# Reshaping a minibinder against an MPN domain, swap by swap

The binder covered a patch of its target made from one face of a helix, the strands beside it and several loops. Greasy and aromatic side chains lay at the middle of this patch, and charged ones, many of them acidic, were scattered around them. The target was an MPN domain-containing protein from Bacillales, and the binder was a small helical protein of 86 residues. Every structure and every change in binding described here came from a prediction model's view of the interface; nothing was measured in a laboratory.

Target sequence: METNKVIISDLLLKEVIEHARIHLPYESCGLLAGTNNKICSFWKLENEVKSENRFFVQKKVVEKTLNKIEERSECVIAIYHSHPTTSAIPSSYDIFSHPDQEVKMVIVSFKLEIPKIKCYNILKSTYFECPIVIETLS

Starting binder sequence: DDFDDFDDLNDLDRRVVSLLRKRYKGKNAKFLTKLYLKAYRFIKREFGLPDSESNFQKVIKVIDRYGFFFSGNLDFLFDEFADFLQ

Co-folded model of the target and the binder:
């Protein structure tokens, strides 16, 4: 019996992948929100500093985005970011910088020709995969 | 207790948590608080800042200036913050 998974529609998942793709070769980020373990909305984040190697988001943008998520009666379920050239595996920096063990990490990787998408639970110094269940309801 | 979800809070960490709990309510308040706390601890650690009210204010100004870190190579983080701390 599977007790640790996230659910996302195929349409929303395609939105995340496309957001990551159009930002290549740069990393991209966003918030995935919903209820319980079902992702219902995607919130794009834009890099405040014009840097190839760092992704920062203004405090007011994050706060405004969280207010919009709150208005939908949703919670942040995952933080997504992309790996333009590396596999869909958290780096040590990804693990160290992850802010909340109750929030999952979603990685979209373009190392291979077909993008790979993985979801993880992040603990203090380790991670383990969280299965993604794709709903086909369009 | 809301603080049970936070590791090894010192006095200034608790001030960050308390300040944000007064300002932000709702389902995502804890996430925002953890995002702030992580940024605060990270900046203190990377620049070797001892706990003090003065250094607390400097770190808050860094967060105000640069926002929250979401991804990227930490090696480049020092270049931008080093100038700010001089």
């Amino acid at each position: 019996m599977e007790t640790n998974k996230v659910i996302i529609s195929d349409l929303l998942l395609k939105e995340v992948i496309e957001h990551a793709r159009i930002h290549l070769p740069y990393e991209s980020c966003g918030l995935l929100a919903g209820t319980n373990n079902k992702i219902c909305s995607f919130w794009k984040l834009e890099n405040e500093v014009k840097s190839e190697n760092r992704f920062f988001v203004q405090k007011k943008v994050v706060e405004k985005t969280l207010n919009k998520i709150e208005e939908r009666s949703e919670c942040v379920i995952a933080i997504y970011h992309s790996h333009p050239t590396t596999s869909a595996i958290p780096s040590s920096y990804d693990i160290f910088s992850h802010p909340d063990q109750e929030v999952k990490m979603v990685i979209v990787s373009f190392k291979l020709e077909i993008p790979k998408i993985k979801c993880y639970n992040i603990l203090k110094s380790t991670y383990f995969e969280c299965p993604i269940v794709i709903e086909t309801l369009s | 207790d809301d603080f049970d979800d936070f590791d090894d809070l010192n006095d200034l960490d608790r001030r960050v948590v308390s300040l944000l709990r007064k300002r932000y309510k709702g389902k995502n308040a804890k996430f925002l608080t953890k995002l702030y706390l992580k940024a605060y601890r990270f900046i203190k650690r990377e620049f070797g800042l001892p706990d003090s009210e003065s250094n607390f204010q400097k770190v808050i100004k860094v967060i105000d200036r640069y926002g929250f870190f979401f991804s990227g190579n930490l090696d480049f983080l020092f270049d931008e913050f080093a100038d700010f701390l001089q």

In the starting model, binder Phe31 sat among target Leu66, Val76, Ile79, Asp100 and Val103. Binder Phe70 filled a second greasy area around target Leu45, Val57, Val62 and Ile79. Between them, binder Lys27 and Asn28 ran along target Glu70 and Cys75, while binder Lys30 and Lys34 faced the acids Glu102 and Asp100. Each design below changed the running best. A design predicted to bind better replaced it; otherwise its swaps were dropped.

## Serine in place of Asn28, alanine in place of Glu80

It was through serine in place of Asn28 and alanine in place of Glu80 that the binder was modified, and its predicted affinity for the target fell sharply. Asn28 had hydrogen-bonded to target Glu70 and to the backbone of Glu74 and Val76. Ser28 kept none of these and bonded to the backbone of Leu66 instead. Ala80 lost a salt bridge with target Arg54. Serine's shorter side chain probably could not span the same polar groups, though the two swaps were not separated here.

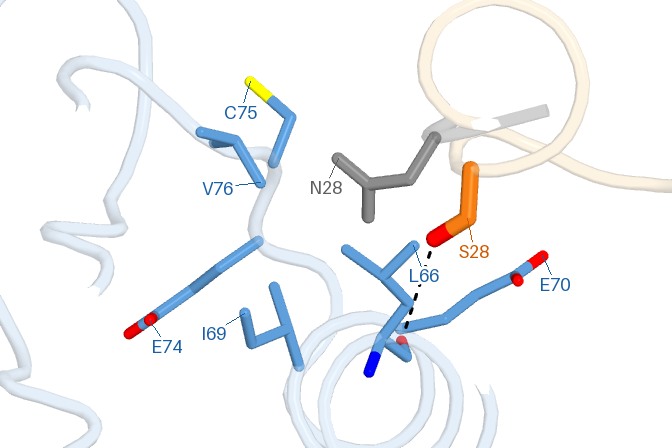
Serine in place of Asn28, with target Leu66, Glu70, Glu74, Cys75 and Val76; the old side chain is gray, the new one orange and the target's residues blue. Here and below, any dashes link polar atoms that lie close in one sampled model; the discussion ignores those that don't recur across predictions.

## Alanine in place of Gly26, arginine in place of Lys27, isoleucine in place of Leu77

For the design with alanine in place of Gly26, arginine in place of Lys27 and isoleucine in place of Leu77, predicted target affinity was lower than the running best's. Lys27 had hydrogen-bonded through its side chain to the backbone of target Ser73 and lain against Cys75. Arg27 lost both interactions, keeping only its place beside Glu70 and the bond from its own backbone. Ile77 still met target Phe56, and residue 26 made only slight contact either way. Positive charge alone, it seems, did not replace lysine's fit.

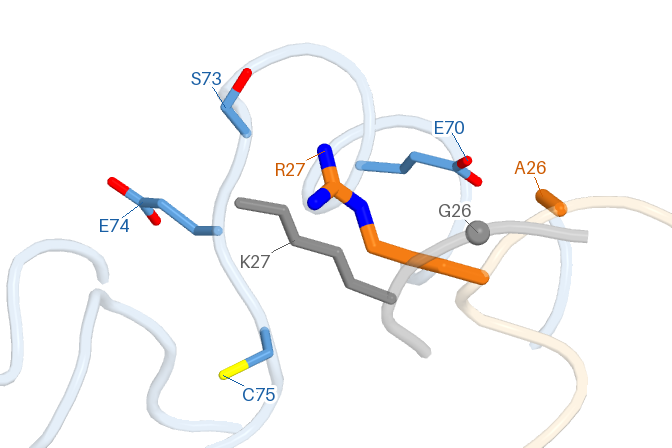
Arginine in place of Lys27 and alanine in place of Gly26, with target Glu70, Ser73, Glu74 and Cys75.

## Phenylalanine in place of Tyr36, glycine in place of Glu80

As a result of phenylalanine in place of Tyr36 and glycine in place of Glu80, predicted affinity held about level. Phe36 stayed against target Lys59, as Tyr36 had, so the tyrosine's hydroxyl was probably not essential. Gly80 gave up the same salt bridge with target Arg54 that Ala80 had lost, this time without a predicted penalty. That made Asn28 the likelier source of the first design's sharp fall. A tie did not displace the running best, so neither swap was kept.

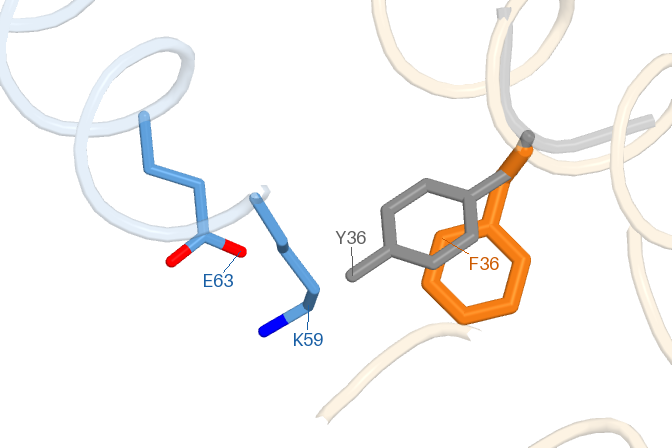
Phenylalanine in place of Tyr36, with target Lys59 and Glu63.

## Tyrosine in place of Phe31, asparagine in place of Asp75

The sequence containing tyrosine in place of Phe31 and asparagine in place of Asp75 was predicted to bind the target far more loosely. Residue 75 had no steady contact with the target before or after. Tyr31 still reached Leu66, Val76, Asp100 and Val103, and it gained Pro99 but lost Ile79. The contacts changed less than the prediction did. A plausible reason is that the added hydroxyl suited these greasy surroundings poorly.

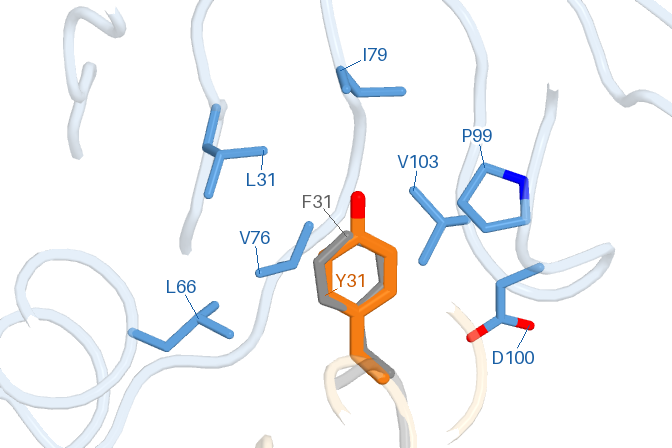
Tyrosine in place of Phe31, with target Leu31, Leu66, Val76, Ile79, Pro99, Asp100 and Val103.

## Glutamine in place of Leu32, tryptophan in place of Tyr36, histidine in place of Phe70

It was through glutamine in place of Leu32, tryptophan in place of Tyr36 and histidine in place of Phe70 that the binder was modified, and its predicted affinity for the target rose. Gln32 kept Leu66 but left Glu63. Trp36 held on to Lys59 and added Val62, as its larger aromatic surface might allow. His70 left the greasy area that Phe70 had filled and lay against target Phe56 and Tyr93. The gain belonged to the set, since nothing here separated the swaps. All of them were carried forward in the new running best.

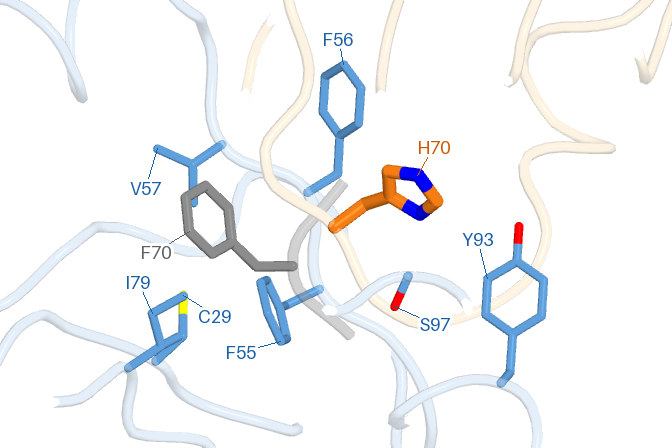
Histidine in place of Phe70, with target Cys29, Phe55, Phe56, Val57, Ile79, Tyr93 and Ser97.

## Methionine in place of Phe31, leucine in place of Gln32

For the design with methionine in place of Phe31 and leucine in place of Gln32, predicted target affinity was far lower than the running best's. Met31 kept Leu66, Val76 and Val103 but lost Ile79 and Asp100. Leu32, a return to the starting residue, still rested on Leu66. Methionine is greasy but has no ring, so it may have filled the space around residue 31 less well than phenylalanine. The reversal at 32 could also have contributed.

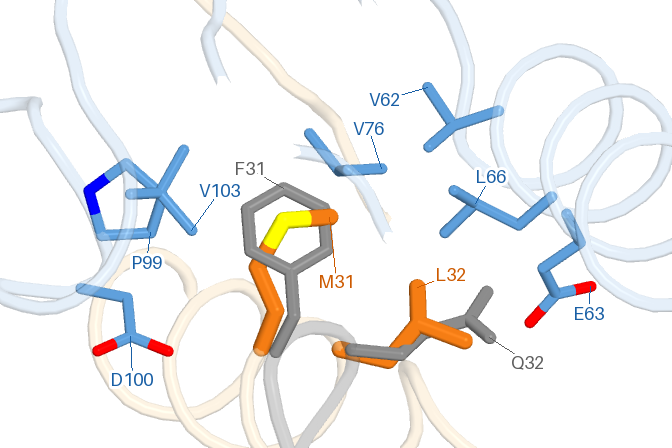
Methionine in place of Phe31 and leucine in place of Gln32, with target Val62, Glu63, Leu66, Val76, Pro99, Asp100 and Val103.

## Glutamate in place of Asp7, proline in place of Lys27, phenylalanine in place of Trp36

As a result of glutamate in place of Asp7, proline in place of Lys27 and phenylalanine in place of Trp36, predicted affinity decreased greatly. Glu7 kept the salt bridge with target Lys124. Pro27 still met Glu70, but it lost the backbone hydrogen bond there and the contacts with Ser73 and Cys75. Phe36 kept Lys59 and gave up Val62. Losing lysine's positive charge beside the acidic Glu70 was one likely cost, but the shares of the three swaps remained unknown.

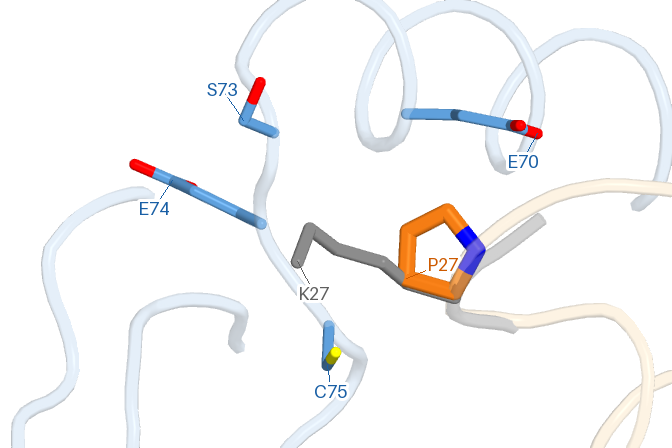
Proline in place of Lys27, with target Glu70, Ser73, Glu74 and Cys75.

## Histidine in place of Arg45, isoleucine in place of Phe68, glutamate in place of Ser71

The sequence containing histidine in place of Arg45, isoleucine in place of Phe68 and glutamate in place of Ser71 was predicted to bind the target more loosely. His45 only grazed target Phe96, where Arg45 had rested. Ile68 lost Phe56 and skimmed Val57. Ser71 had hydrogen-bonded to Asp94 and, backbone to backbone, to Phe55; Glu71 lost both bonds and lay against Tyr93. Placing a negative charge near Asp94 was probably unfavorable.

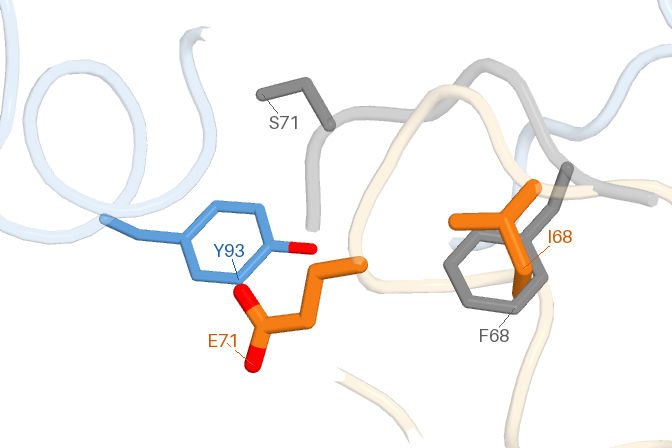
Glutamate in place of Ser71 and isoleucine in place of Phe68, with target Tyr93 and the old binder laid onto the new pose.

## Leucine in place of Phe42, alanine in place of Ser71, methionine in place of Leu77

It was through leucine in place of Phe42, alanine in place of Ser71 and methionine in place of Leu77 that the binder was modified, and its predicted affinity for the target held about steady. Leu42 kept Phe96 and exchanged Tyr93 for Ser97. Met77 left Phe56 and only skimmed Tyr93. Ala71 lost the hydrogen bonds to Asp94 and Phe55, yet the design did not suffer overall. Those bonds may have been dispensable, or their loss may have been offset elsewhere. The running best stayed in place.

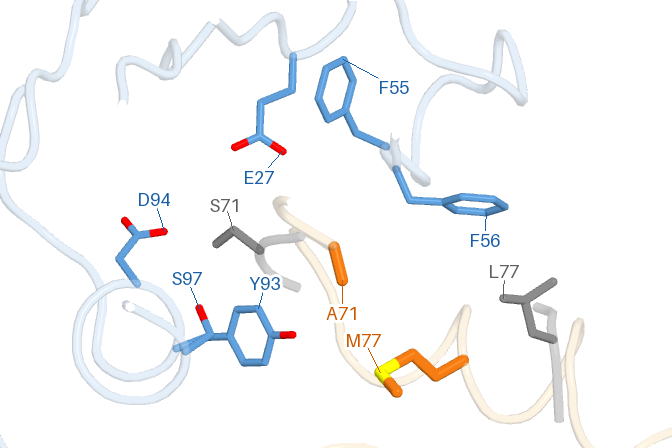
Alanine in place of Ser71 and methionine in place of Leu77, with target Glu27, Phe55, Phe56, Tyr93, Asp94 and Ser97.

## Tyrosine in place of Phe42, serine in place of His70

For the design with tyrosine in place of Phe42 and serine in place of His70, predicted target affinity was similar to the running best's. Tyr42 still met Phe96 but no longer Tyr93. Ser70 exchanged Phe56 and Tyr93 for Phe55. With an aromatic ring gone from position 70 and no clear predicted loss, the site apparently did not depend on one in this context. Neither swap was carried forward.

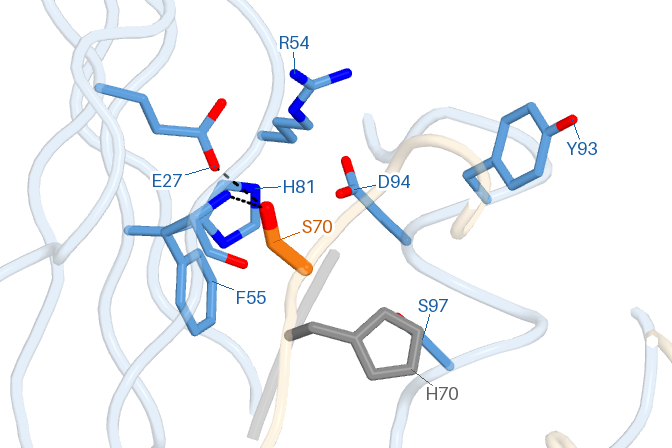
Serine in place of His70, with target Glu27, Arg54, Phe55, His81, Tyr93, Asp94 and Ser97.

## Tyrosine in place of Arg23, leucine in place of Lys38, aspartate in place of Arg45

As a result of tyrosine in place of Arg23, leucine in place of Lys38 and aspartate in place of Arg45, predicted affinity decreased. Tyr23 lost the salt bridge with target Glu63, and Asp45 lost contact with Phe96. Leu38 still lay along Ser97, His98 and Pro99, but it could not make the hydrogen bond that Lys38's side chain had made to the backbone of Phe96. Greasy contact probably did not make up for the lost polar interactions.

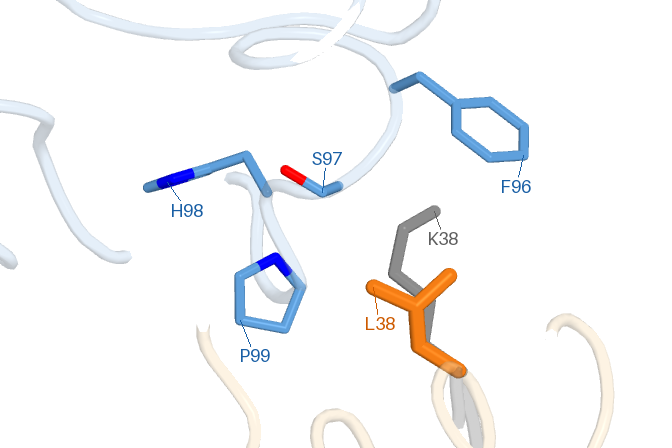
Leucine in place of Lys38, with target Phe96, Ser97, His98 and Pro99.

## Leucine in place of Phe68, proline in place of Asn73

The sequence containing leucine in place of Phe68 and proline in place of Asn73 was predicted to bind the target more tightly. Leu68 made less of target Phe56 than Phe68 had. Asn73 had hydrogen-bonded to Arg54 through its side chain; Pro73 did so through its backbone and also lay against Arg54 and Tyr93. Nearby, binder Asp75 now formed a salt bridge with Arg54. Proline's rigidity may have helped to hold this loop, though the credit was shared. Both swaps joined the earlier ones in the new running best.

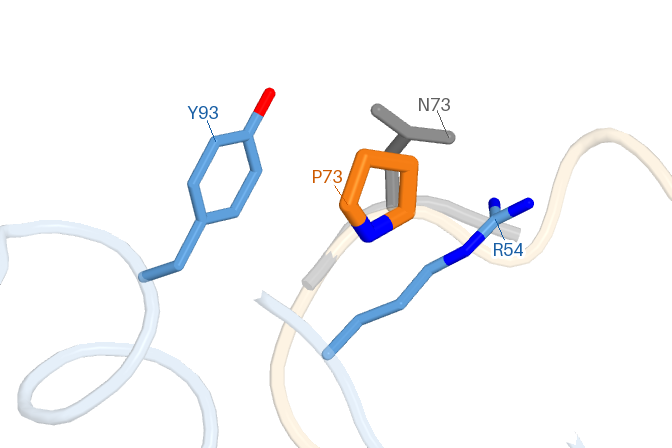
Proline in place of Asn73, with target Arg54 and Tyr93.

## Glutamine in place of Asp5, valine in place of Lys38, tryptophan in place of Ser71

It was through glutamine in place of Asp5, valine in place of Lys38 and tryptophan in place of Ser71 that the binder was modified, and its predicted affinity for the target fell. Gln5 gained hydrogen bonds to the backbone of Pro99 and Gln101. Val38, however, lost the bond to the backbone of Phe96 and its contact with His98. Trp71 gave up Phe55 and Asp94, merely grazing Tyr93 and Ser97. Tryptophan was probably too bulky to sit where serine had.

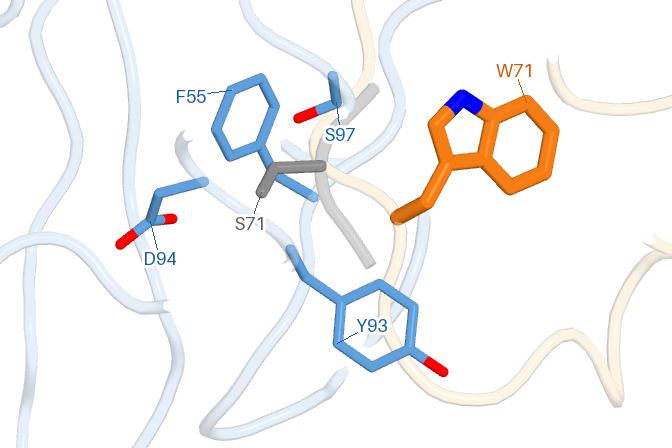
Tryptophan in place of Ser71, with target Phe55, Tyr93, Asp94 and Ser97.

## Tyrosine in place of Phe31, phenylalanine in place of Gly72

For the design with tyrosine in place of Phe31 and phenylalanine in place of Gly72, predicted target affinity was far lower than the running best's. The model did not place either new side chain reliably, so the contacts could not explain the fall. Tyrosine at 31 had also accompanied a large drop earlier. Gly72 had only skimmed the target near Arg54, Tyr93 and Ser97, and a large ring there may have been hard to accommodate.

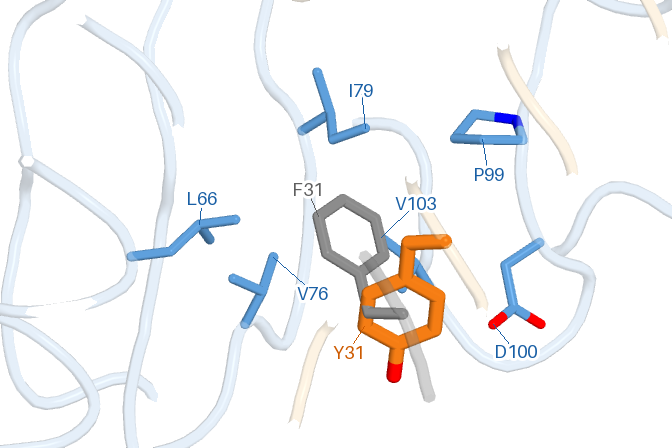
Tyrosine in place of Phe31, with target Leu66, Val76, Ile79, Pro99, Asp100 and Val103.

## Phenylalanine in place of Asp75, glutamine in place of Leu77

As a result of phenylalanine in place of Asp75 and glutamine in place of Leu77, predicted affinity decreased greatly. Asp75 had paired with target Arg54, while Phe75 merely brushed it. Leu77 had rested on Phe56, and Gln77 found no steady partner. An uncharged ring could not replace the salt bridge with Arg54, which probably contributed, but the two losses came together.

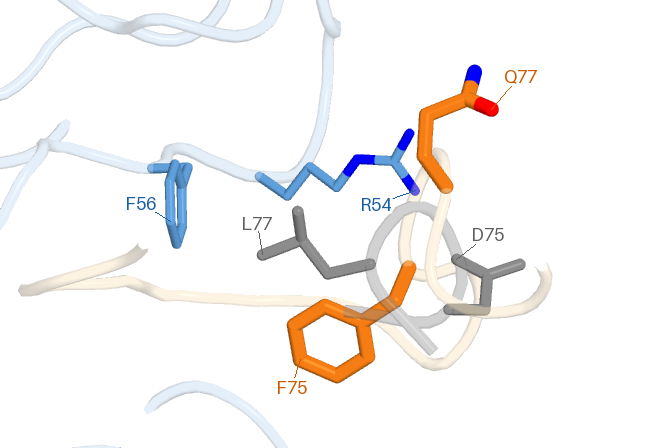
Phenylalanine in place of Asp75 and glutamine in place of Leu77, with target Arg54 and Phe56.

## Alanine in place of Phe6, proline in place of Ile63, alanine in place of Pro73

The sequence containing alanine in place of Phe6, proline in place of Ile63 and alanine in place of Pro73 was predicted to bind the target far more loosely. Residue 6 had no steady target contact in either form. Pro63 lost a backbone hydrogen bond to Lys59, and Ala73 lost the one to Arg54, keeping only faint contact there. Proline often disrupts helices, and residue 63 lay in one, so damage to the binder's own shape was a plausible cause.

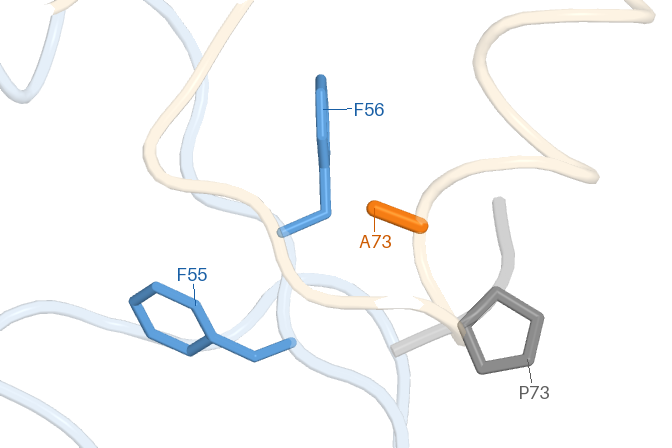
Alanine in place of Pro73, with target Phe55 and Phe56 and the old binder laid onto the new pose.

## Methionine in place of Lys27, glutamate in place of Lys34

It was through methionine in place of Lys27 and glutamate in place of Lys34 that the binder was modified, and its predicted affinity for the target fell. Met27 kept its backbone bond to Glu70 and still met Ser73. Lys34 had formed salt bridges with Asp100 and Glu102, whereas Glu34 set a negative charge beside Asp100. That repulsion probably hurt, even though binder Lys30 now paired with Asp100.

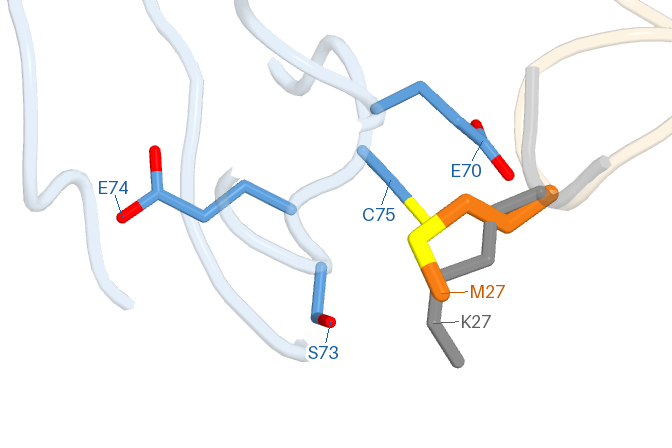
Methionine in place of Lys27, with target Glu70, Ser73, Glu74 and Cys75.

## Threonine in place of Phe3, serine in place of Lys38, methionine in place of Ser71

For the design with threonine in place of Phe3, serine in place of Lys38 and methionine in place of Ser71, predicted target affinity was far lower than the running best's. Residue 3 had no steady target contact before or after. Met71 kept Phe55 and gained His81, Ser97 and Met105, so its contacts did not explain the fall. Ser38 kept Pro99 but bonded to the backbone of Ser97 rather than Phe96. Serine was probably too short to replace lysine's reach.

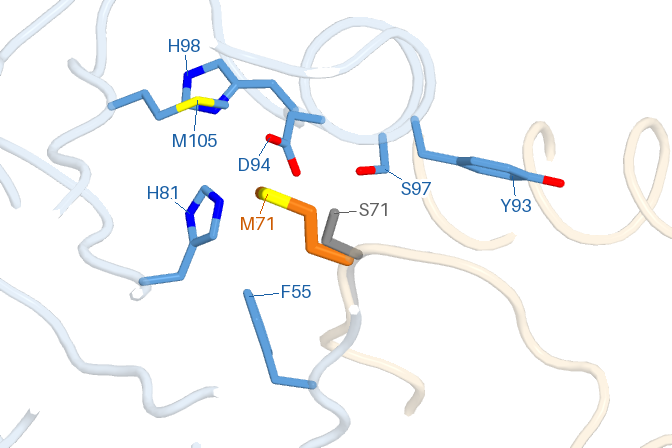
Methionine in place of Ser71, with target Phe55, His81, Tyr93, Asp94, Ser97, His98 and Met105.

## The final design

The best design overall was the one that brought in Leu68 and Pro73, on top of Gln32, Trp36 and His70. It was predicted to bind far better than the starting binder. In its model, Phe69 occupied the greasy area that Phe70 had filled at the start, around target Leu45, Val57, Val62 and Ile79.

Final binder sequence: DDFDDFDDLNDLDRRVVSLLRKRYKGKNAKFQTKLWLKAYRFIKREFGLPDSESNFQKVIKVIDRYGLFHSGPLDFLFDEFADFLQ

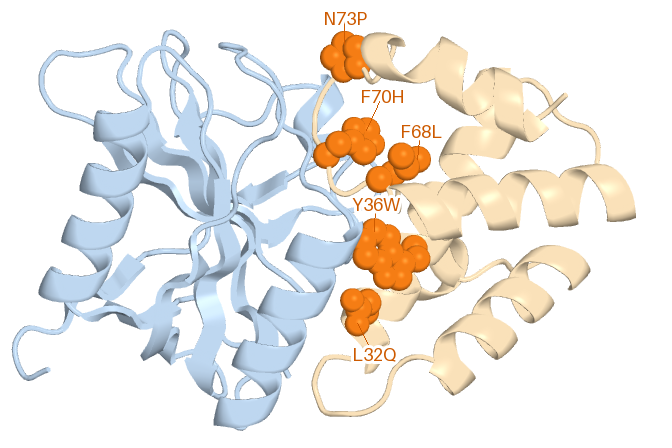
The whole final complex, with the target in pale blue, the binder in pale orange and the side chains that differ from the start as orange spheres.

## What this target wants from a binder

The predictions favor phenylalanine at binder position 31, set among target Leu66, Val76, Ile79 and Val103. Every design with tyrosine or methionine there fell far behind, though always with another swap alongside. Position 36 favors an aromatic residue over Lys59. Tryptophan arrived with a gain and phenylalanine once matched tyrosine, but phenylalanine in place of tryptophan appeared in a design that fell.

Along target Glu70 to Val76, the predictions favor Lys27 and Asn28. Arginine, proline and methionine at 27 all came with losses, as did serine at 28. Near Asp100 and Glu102, positive charge at 34 looks preferable to negative. Lys38 combines length with a hydrogen bond to the backbone of Phe96, and leucine, valine and serine there all accompanied losses.

Around target Arg54, Pro73 and Asp75 look worth keeping, with a greasy residue at 77. Position 71 favors something small: serine and alanine were predicted to do about equally well, while glutamate, tryptophan and methionine came with losses. Positions 42 and 70 look more forgiving, and the salt bridge from Glu80 seemed dispensable.

What to avoid, then, is a polar group or a ringless chain at 31, negative charge facing the target's acids, bulk at 71 or 72, and proline within the helix at 63. Most of these lessons come from swaps made together, so they are best treated as leads to test one at a time.